The surface this binder covered was an extended stretch of a phage protein's chain, running from a loop into a short strand, together with the helices on either side. The binder, a 73-residue minibinder, laid one of its own strands along that stretch.

The target sequence: MELNLKERAIIIYNLLWKYDSYVNLQTKESIKQKVDFTEEELEGISQYTGVDGNIYTQFSGALDLETTQNYEFTENEIIYLADKIMVLNATNRLNDEGMSMYAKIENIYSQIQAEKGFTKIGPWQYANAKELNNNYYNG

The starting binder: PKRFRVRLRARDEDGELREFEGEVEIDDDEDDDDDDIIFMYQVWKDKGGNYILIAKYLKNGKLVTLPPQRLPN

Backbone model:
Amino acid sequence: MELNLKERAIIIYNLLWKYDSYVNLQTKESIKQKVDFTEEELEGISQYTGVDGNIYTQFSGALDLETTQNYEFTENEIIYLADKIMVLNATNRLNDEGMSMYAKIENIYSQIQAEKGFTKIGPWQYANAKELNNNYYNG
Amino acid sequence: PKRFRVRLRARDEDGELREFEGEVEIDDDEDDDDDDIIFMYQVWKDKGGNYILIAKYLKNGKLVTLPPQRLPN
């Protein structure tokens, strides 16, 4: 997967959850070792809270934000990333880099599934349980 | 458990619009059941030509993957 520094920041700050299952925490640490910031990069990265209450990442003008490097992820790491980016989408937390990450993850995930003989028929659909109430029943 | 019917419309590999109906299920804690639950679902076709519903839900910051469900044609 070709990633620039801004996309690596999406992974590190938004996809690597602090609290999770044991297996997911192991997968998270494996991903982190691959994409983690160098000391030099980290010195140029800061976060601030905007007036809207959201946390934003700021990059020093000395950092290379656009050059990509290739990162190799296992199938379990792709499944992990797919699950976490899907949560960002479902909660309206994607920005432009998040959109790029979503597309890259979905393409690789779909290729892995296609190699197993599964064909995607439609996009992910999202619904709040409240939106489904007219179809609700107890089992 | 609470169960919800979901409908999906998608084009198959021949370009024909198809409608799928499936079911998603949550573990029901008796308080505050519906306000913070988001379902995420998708249809796949397996090697045998069966349509499979893949579904997950987000509740209280936790993501739960539901068992795959074969959909009737």

All the structures and binding effects here were predicted by computer, and none was measured in a laboratory. Each variant was built on the working design, meaning the best one so far, and compared with it.

The first substitution, Phe4Tyr, left predicted binding about unchanged. The binder's Phe4, in its first strand, lay against the target's Ala129, Leu132 and Tyr136. Tyrosine kept Ala129 and Leu132 but let go of Tyr136, and its added hydroxyl found no hydrogen-bond partner on the target. Phenylalanine stayed.

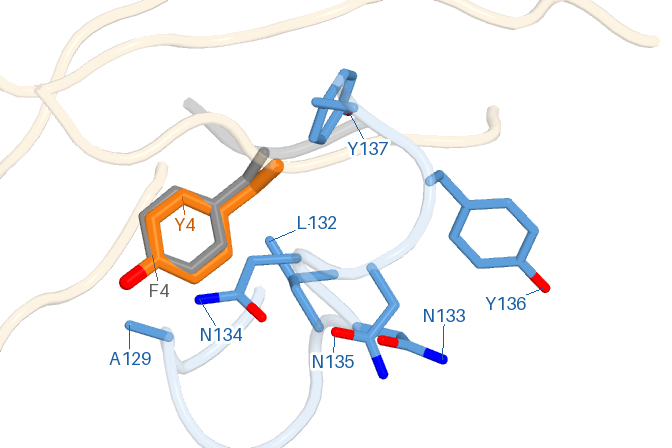
Phe4Tyr near the target's Ala129, Leu132 and Tyr136, with the old side chain in gray, the new one in orange and target residues in blue. Only one of the repeated predictions is pictured each time, with dashes for its possible hydrogen bonds; the text follows the consensus of the predictions, so the two can differ.

After Phe20Ala, Asp34Tyr, Asp35Ile and Tyr41Ile together, predicted affinity held roughly steady. Shrinking the binder's Phe20 removed its contact with the target's Ile121, while loop positions 34 and 35 only grazed the target before and after. In the third strand, Ile41 kept tyrosine's backbone hydrogen bond and contact with the target's Gln125. Gains and losses may have cancelled, and the set was not kept.

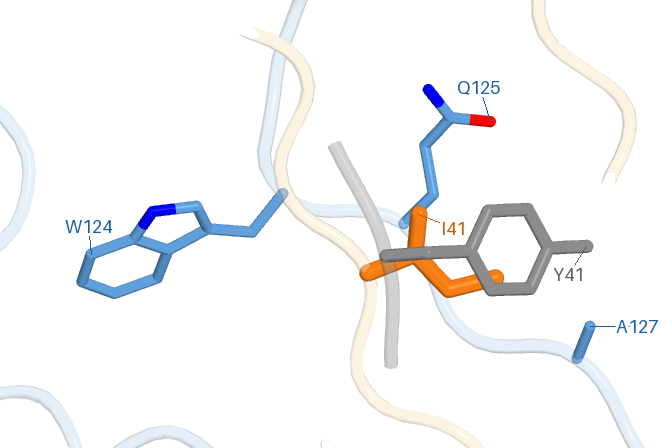
Tyr41Ile beside the target's Trp124, Gln125 and Ala127.

Taken alone, Tyr41Leu gave a variant predicted to bind more tightly. Like tyrosine, leucine rested against the target's Gln125 and hydrogen-bonded to it through the backbone, so the local contacts did not explain the gain. The changes came elsewhere: the binder's Arg11 formed a backbone hydrogen bond with the target's Gly122, and its Met40 reached Val87, while its Arg3 lost hold of the target's tail. Perhaps the smaller side chain let the binder settle differently. This became the working design.

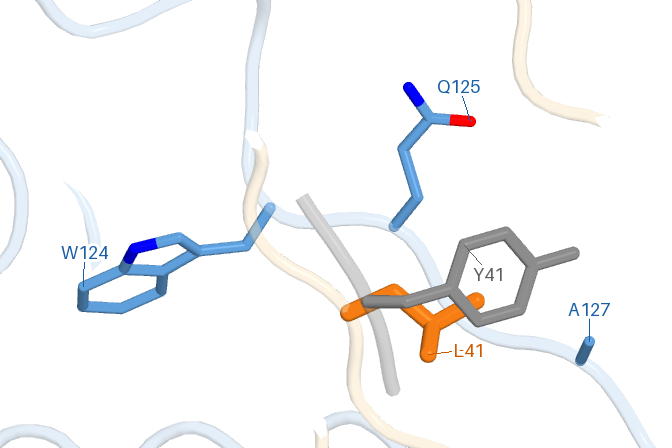
Tyr41Leu beside the target's Trp124, Gln125 and Ala127.

Phe4Tyr, tried on this new background, made the modelled binder stick much as before. Both rings touched the target's Ala129, Leu132 and Asn133. That helical patch apparently accepted either ring and had little use for a hydroxyl, so Phe4 remained.

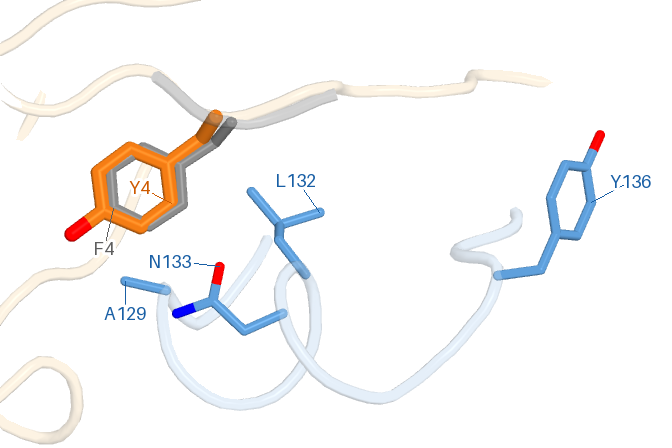
Phe4Tyr with the target's Ala129, Leu132, Asn133 and Tyr136.

The combination of Lys2Asn, Leu8Gln, Phe39Gln and Met40Leu greatly weakened predicted binding. No reliable arrangement of the complex emerged, so only the old contacts could guide us. The binder's Lys2 had been peripheral, but its Leu8 had touched the target's Gln125, its Phe39 had covered Ala129 and Leu132, and its Met40 had met Met86, Val87 and Tyr126. Replacing two hydrophobic side chains with polar glutamine plausibly undermined the interface or the fold, though no single substitution could be blamed. The variant was dropped.

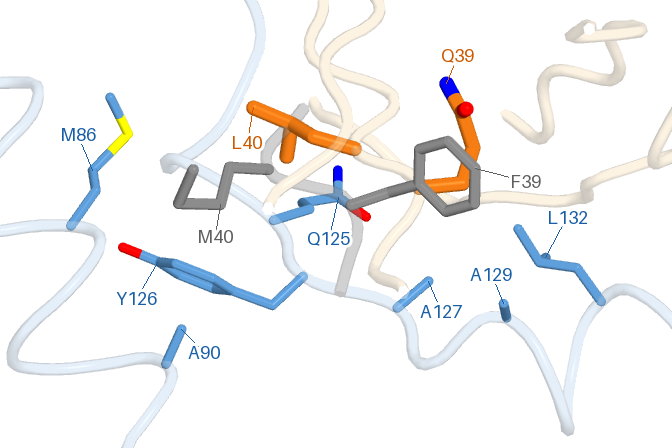
Met40Leu and Phe39Gln, laid onto the earlier design's pose, near the target's Met86, Tyr126, Ala129 and Leu132.

With Glu13Asn and Met40Ile, computed affinity stayed about level. In a binder loop, the shorter Asn13 only brushed the target's Thr119, where glutamate had rested. Ile40 kept the target's Met86 and Tyr126 but lost Val87, while a salt bridge appeared between the binder's Asp35 and the target's Lys130. Position 40 could evidently take another hydrophobic residue, at least in this pairing. Neither change was kept.

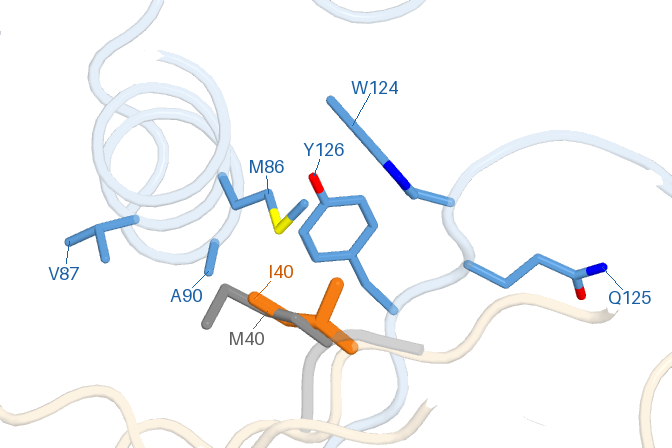
Met40Ile among the target's Met86, Val87, Ala90 and Tyr126.

On its own, the Lys47Leu variant was expected to bind about as tightly as the working design. This binder loop residue touched the target's Gly117 either way. Glycine offers neither a charge for lysine nor much surface for leucine, which may explain the indifference. Lysine stayed.

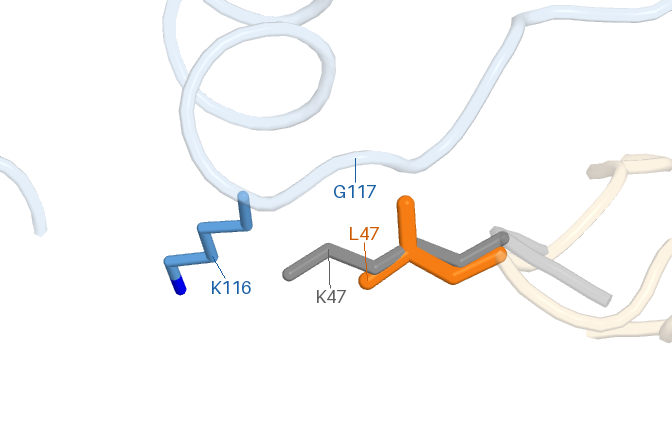
Lys47Leu next to the target's Lys116 and Gly117.

Glu30Ala also left the binder sticking much as before in the prediction. Neither side chain at this loop position made lasting contact with the target, so removing the charge probably had little to disturb. It was not carried forward.

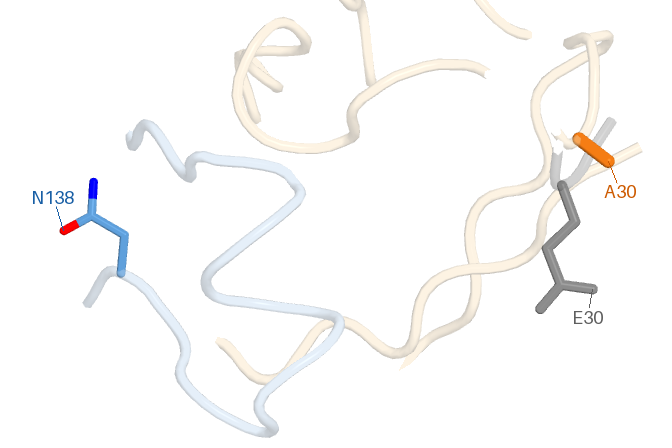
Glu30Ala and the target's Asn138.

Together, Lys2Thr, Arg3Glu, Glu21Pro and Glu30Gln sharply weakened predicted binding. The binder's Lys2 and Arg3 had only skimmed the target's tail, and positions 21 and 30 had no stable contact at all. Yet other binder residues lost their hold: Leu8 on the target's Gln125, Arg11 on Gly122 and Asp12 on Ile121. Proline lacks a backbone NH and fits poorly in strands, so Pro21 may have distorted the binder's second strand, although it was never tested alone. The set was discarded.

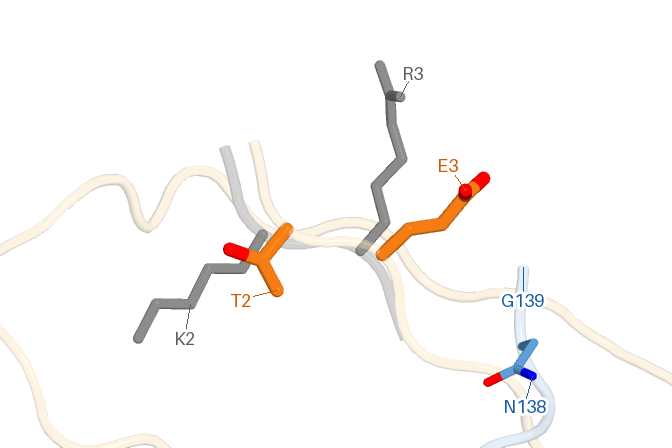
Arg3Glu and Lys2Thr near the target's Asn138 and Gly139.

Following Phe4Val, Arg5Gly, Phe39Tyr and Val43His, predicted affinity fell steeply, and the binder could not be placed with any certainty. Its Phe4 and Phe39 had both covered the target's Ala129 and Leu132, and its Val43 had sat against Ile121 while pairing with that residue's backbone. The substitutions made these hydrophobic contacts smaller or more polar and put a flexible glycine into the first strand. Any of that could have contributed, and none was retained.

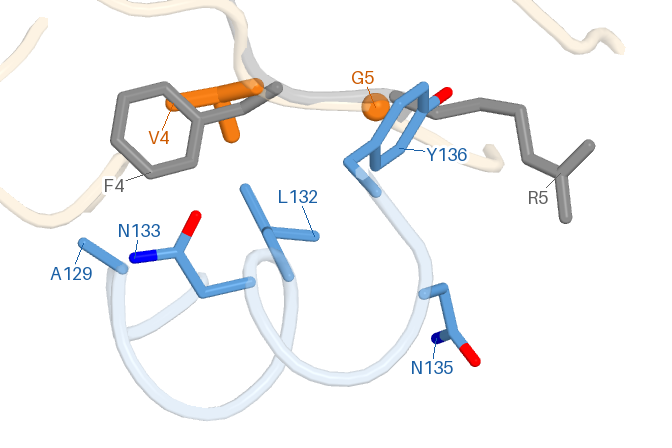
Phe4Val and Arg5Gly, laid onto the earlier design's pose, near the target's Ala129, Leu132, Asn133 and Tyr136.

The variant pairing Ile54Thr with Leu58Tyr was predicted to bind more tightly than the working design. Both positions lay in the binder's fourth strand. By now position 54 was out of steady contact, and threonine did not change that. Leu58 had touched only the target's Val87, whereas tyrosine spanned Trp17, Val87 and Thr91. The binder's Gln42 also gained hydrogen bonds to the target's backbone at Ile121 and Gly122. A broad ring covering more surface was the likelier explanation, but the two substitutions were not separated. Both entered the working design.

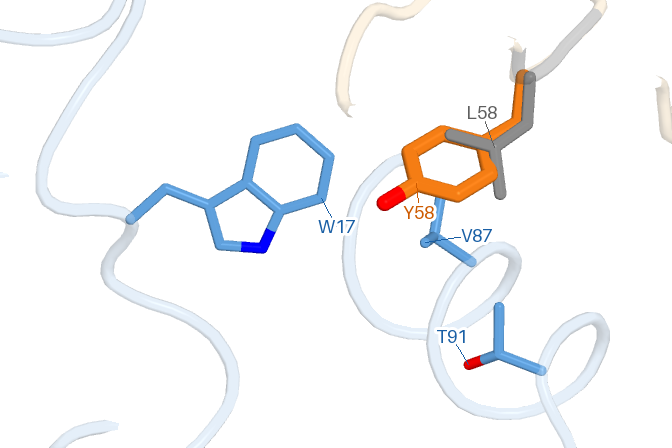
Leu58Tyr with the target's Trp17, Val87 and Thr91.

Put simply, Asp32Val, Leu63Ile, Arg70Lys and Asn73Gln together made the modelled binder stick more tightly. In a binder loop, Asp32 had made no lasting contact, but valine settled against the target's Ala129, Lys130 and Asn133. In the fifth strand, Leu63 had touched the target's Asp83, and isoleucine added Trp17 and Val87, the patch that Tyr58 also covered. Positions 70 and 73 stayed clear of the target. Extra nonpolar contact at two sites plausibly accounted for the gain, and all four substitutions were carried forward.

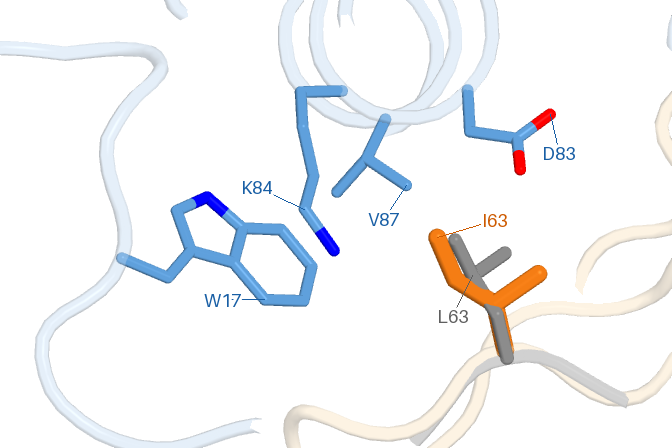
Leu63Ile with the target's Trp17, Asp83, Lys84 and Val87.

Leu8Lys, Phe39Tyr, Leu41Ser and Gln42Thr, made together, severely weakened predicted binding. The complex had no dependable geometry. Three of these positions lay in the binder's third strand, where Phe39 and Leu41 had paired with the backbones of the target's Ala127 and Gln125, and Gln42 had hydrogen-bonded to the loop just before them. Threonine was probably too short to do that job, and the other changes added polarity or charge where hydrophobic side chains had been. The variant was set aside.

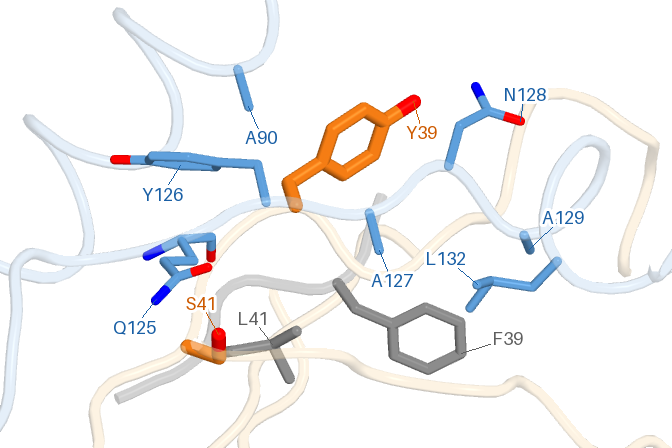
Phe39Tyr and Leu41Ser, laid onto the earlier design's pose, along the target's Gln125, Tyr126, Ala127 and Leu132.

With Phe39Tyr and Leu41Glu, computed affinity dropped sharply, again without a trustworthy structure. The binder's Phe39 had nestled against the target's Ala127, Ala129 and Leu132, where a hydroxyl might have lacked a partner. Glutamate put a charge at position 41, where only hydrophobic or aromatic residues had been tolerated. Every variant that replaced Phe39 had fared very badly, but each had carried other changes, so the case against tyrosine remained circumstantial. Phe39 and Leu41 stayed.

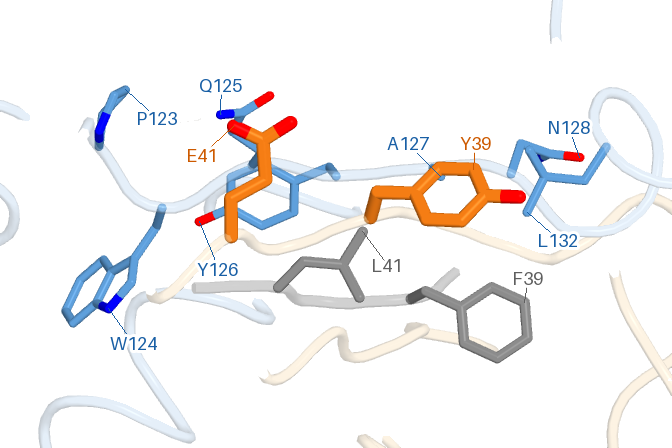
Phe39Tyr and Leu41Glu, laid onto the earlier design's pose, near the target's Trp124, Gln125, Ala127 and Leu132.

Taken alone, Gln42Arg gave a variant expected to bind less tightly. The binder's glutamine had hydrogen-bonded to the target's backbone at Ile121, Gly122 and Trp124. Arginine kept the bond to Gly122 and gained a salt bridge with the target's Glu106, but it gave up the other bonds and brought its positive charge close to the target's Lys120. The salt bridge apparently did not repay those costs, and glutamine was retained.

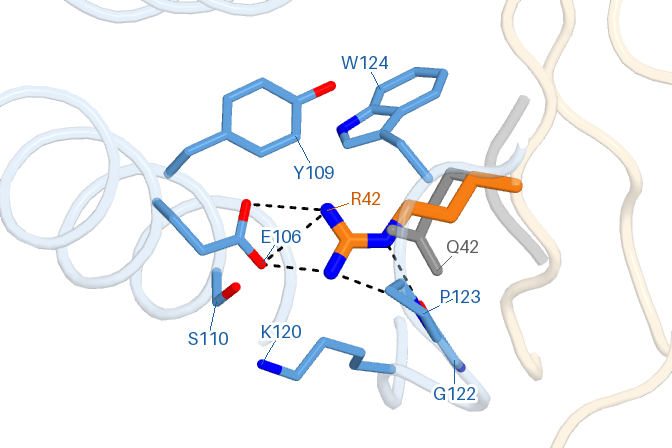
Gln42Arg among the target's Glu106, Lys120, Gly122 and Trp124.

Val6Glu with Lys45Arg made the binder stick far less tightly in the prediction, leaving its placement unresolved. The binder's Val6 had touched the target's Leu132, and its Lys45 had leaned on Ile121 while pairing with the backbone of Thr119. Arginine preserved the charge at position 45, so a carboxylate beside leucine was the stronger suspect, though the pair was never split. Neither was adopted.

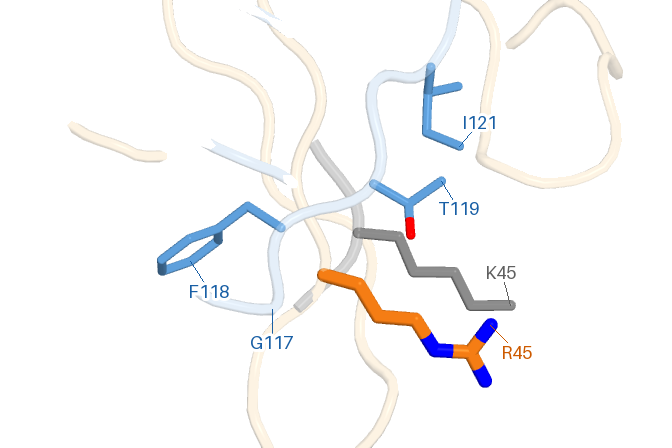
Lys45Arg, laid onto the earlier design's pose, beside the target's Gly117, Phe118, Thr119 and Ile121.

The best design overall therefore carried Asp32Val, Tyr41Leu, Ile54Thr, Leu58Tyr, Leu63Ile, Arg70Lys and Asn73Gln. It was predicted to bind far better than the starting binder, and its interface was modelled with confidence.

Its sequence: PKRFRVRLRARDEDGELREFEGEVEIDDDEDVDDDDIIFMLQVWKDKGGNYILTAKYYKNGKIVTLPPQKLPQ

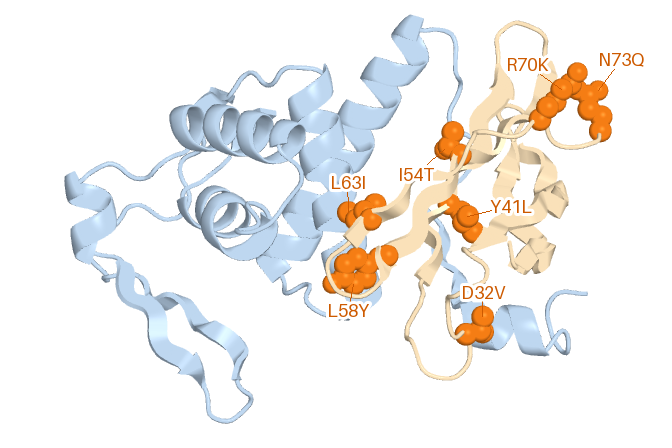
The whole final complex, with the target in pale blue, the binder in pale orange and the side chains that differ from the start as orange spheres.

So what did this target want? The predictions favored a binder strand that paired with the target's backbone between Gly117 and Ala129, through binder positions 37, 39, 41, 43, 45 and 47. Along it, they favored leucine at 41, a hydrophobic residue at 40 facing the target's Met86 and Tyr126, and a neutral glutamine at 42 bonding to the target's loop. The binder's Trp44, lying against the target's Tyr109, Gln113 and Phe118, was never varied, so its importance went untested.

Around that strand, the favored designs covered three patches with nonpolar side chains. The binder's Phe4, Val6, Val32 and Phe39 met the target's helix from Ala129 to Asn133, its Val43 met Ile121, and its Tyr58 and Ile63 met Trp17 and Val87. Positions 30 and 47 tolerated the changes tried. The predictions disfavored arginine at 42, near the target's Lys120. Less certainly, since these changes came in groups, they also disfavored proline or glycine in the binder's strands and added polarity or charge at binder positions 6, 8, 39, 41 and 43.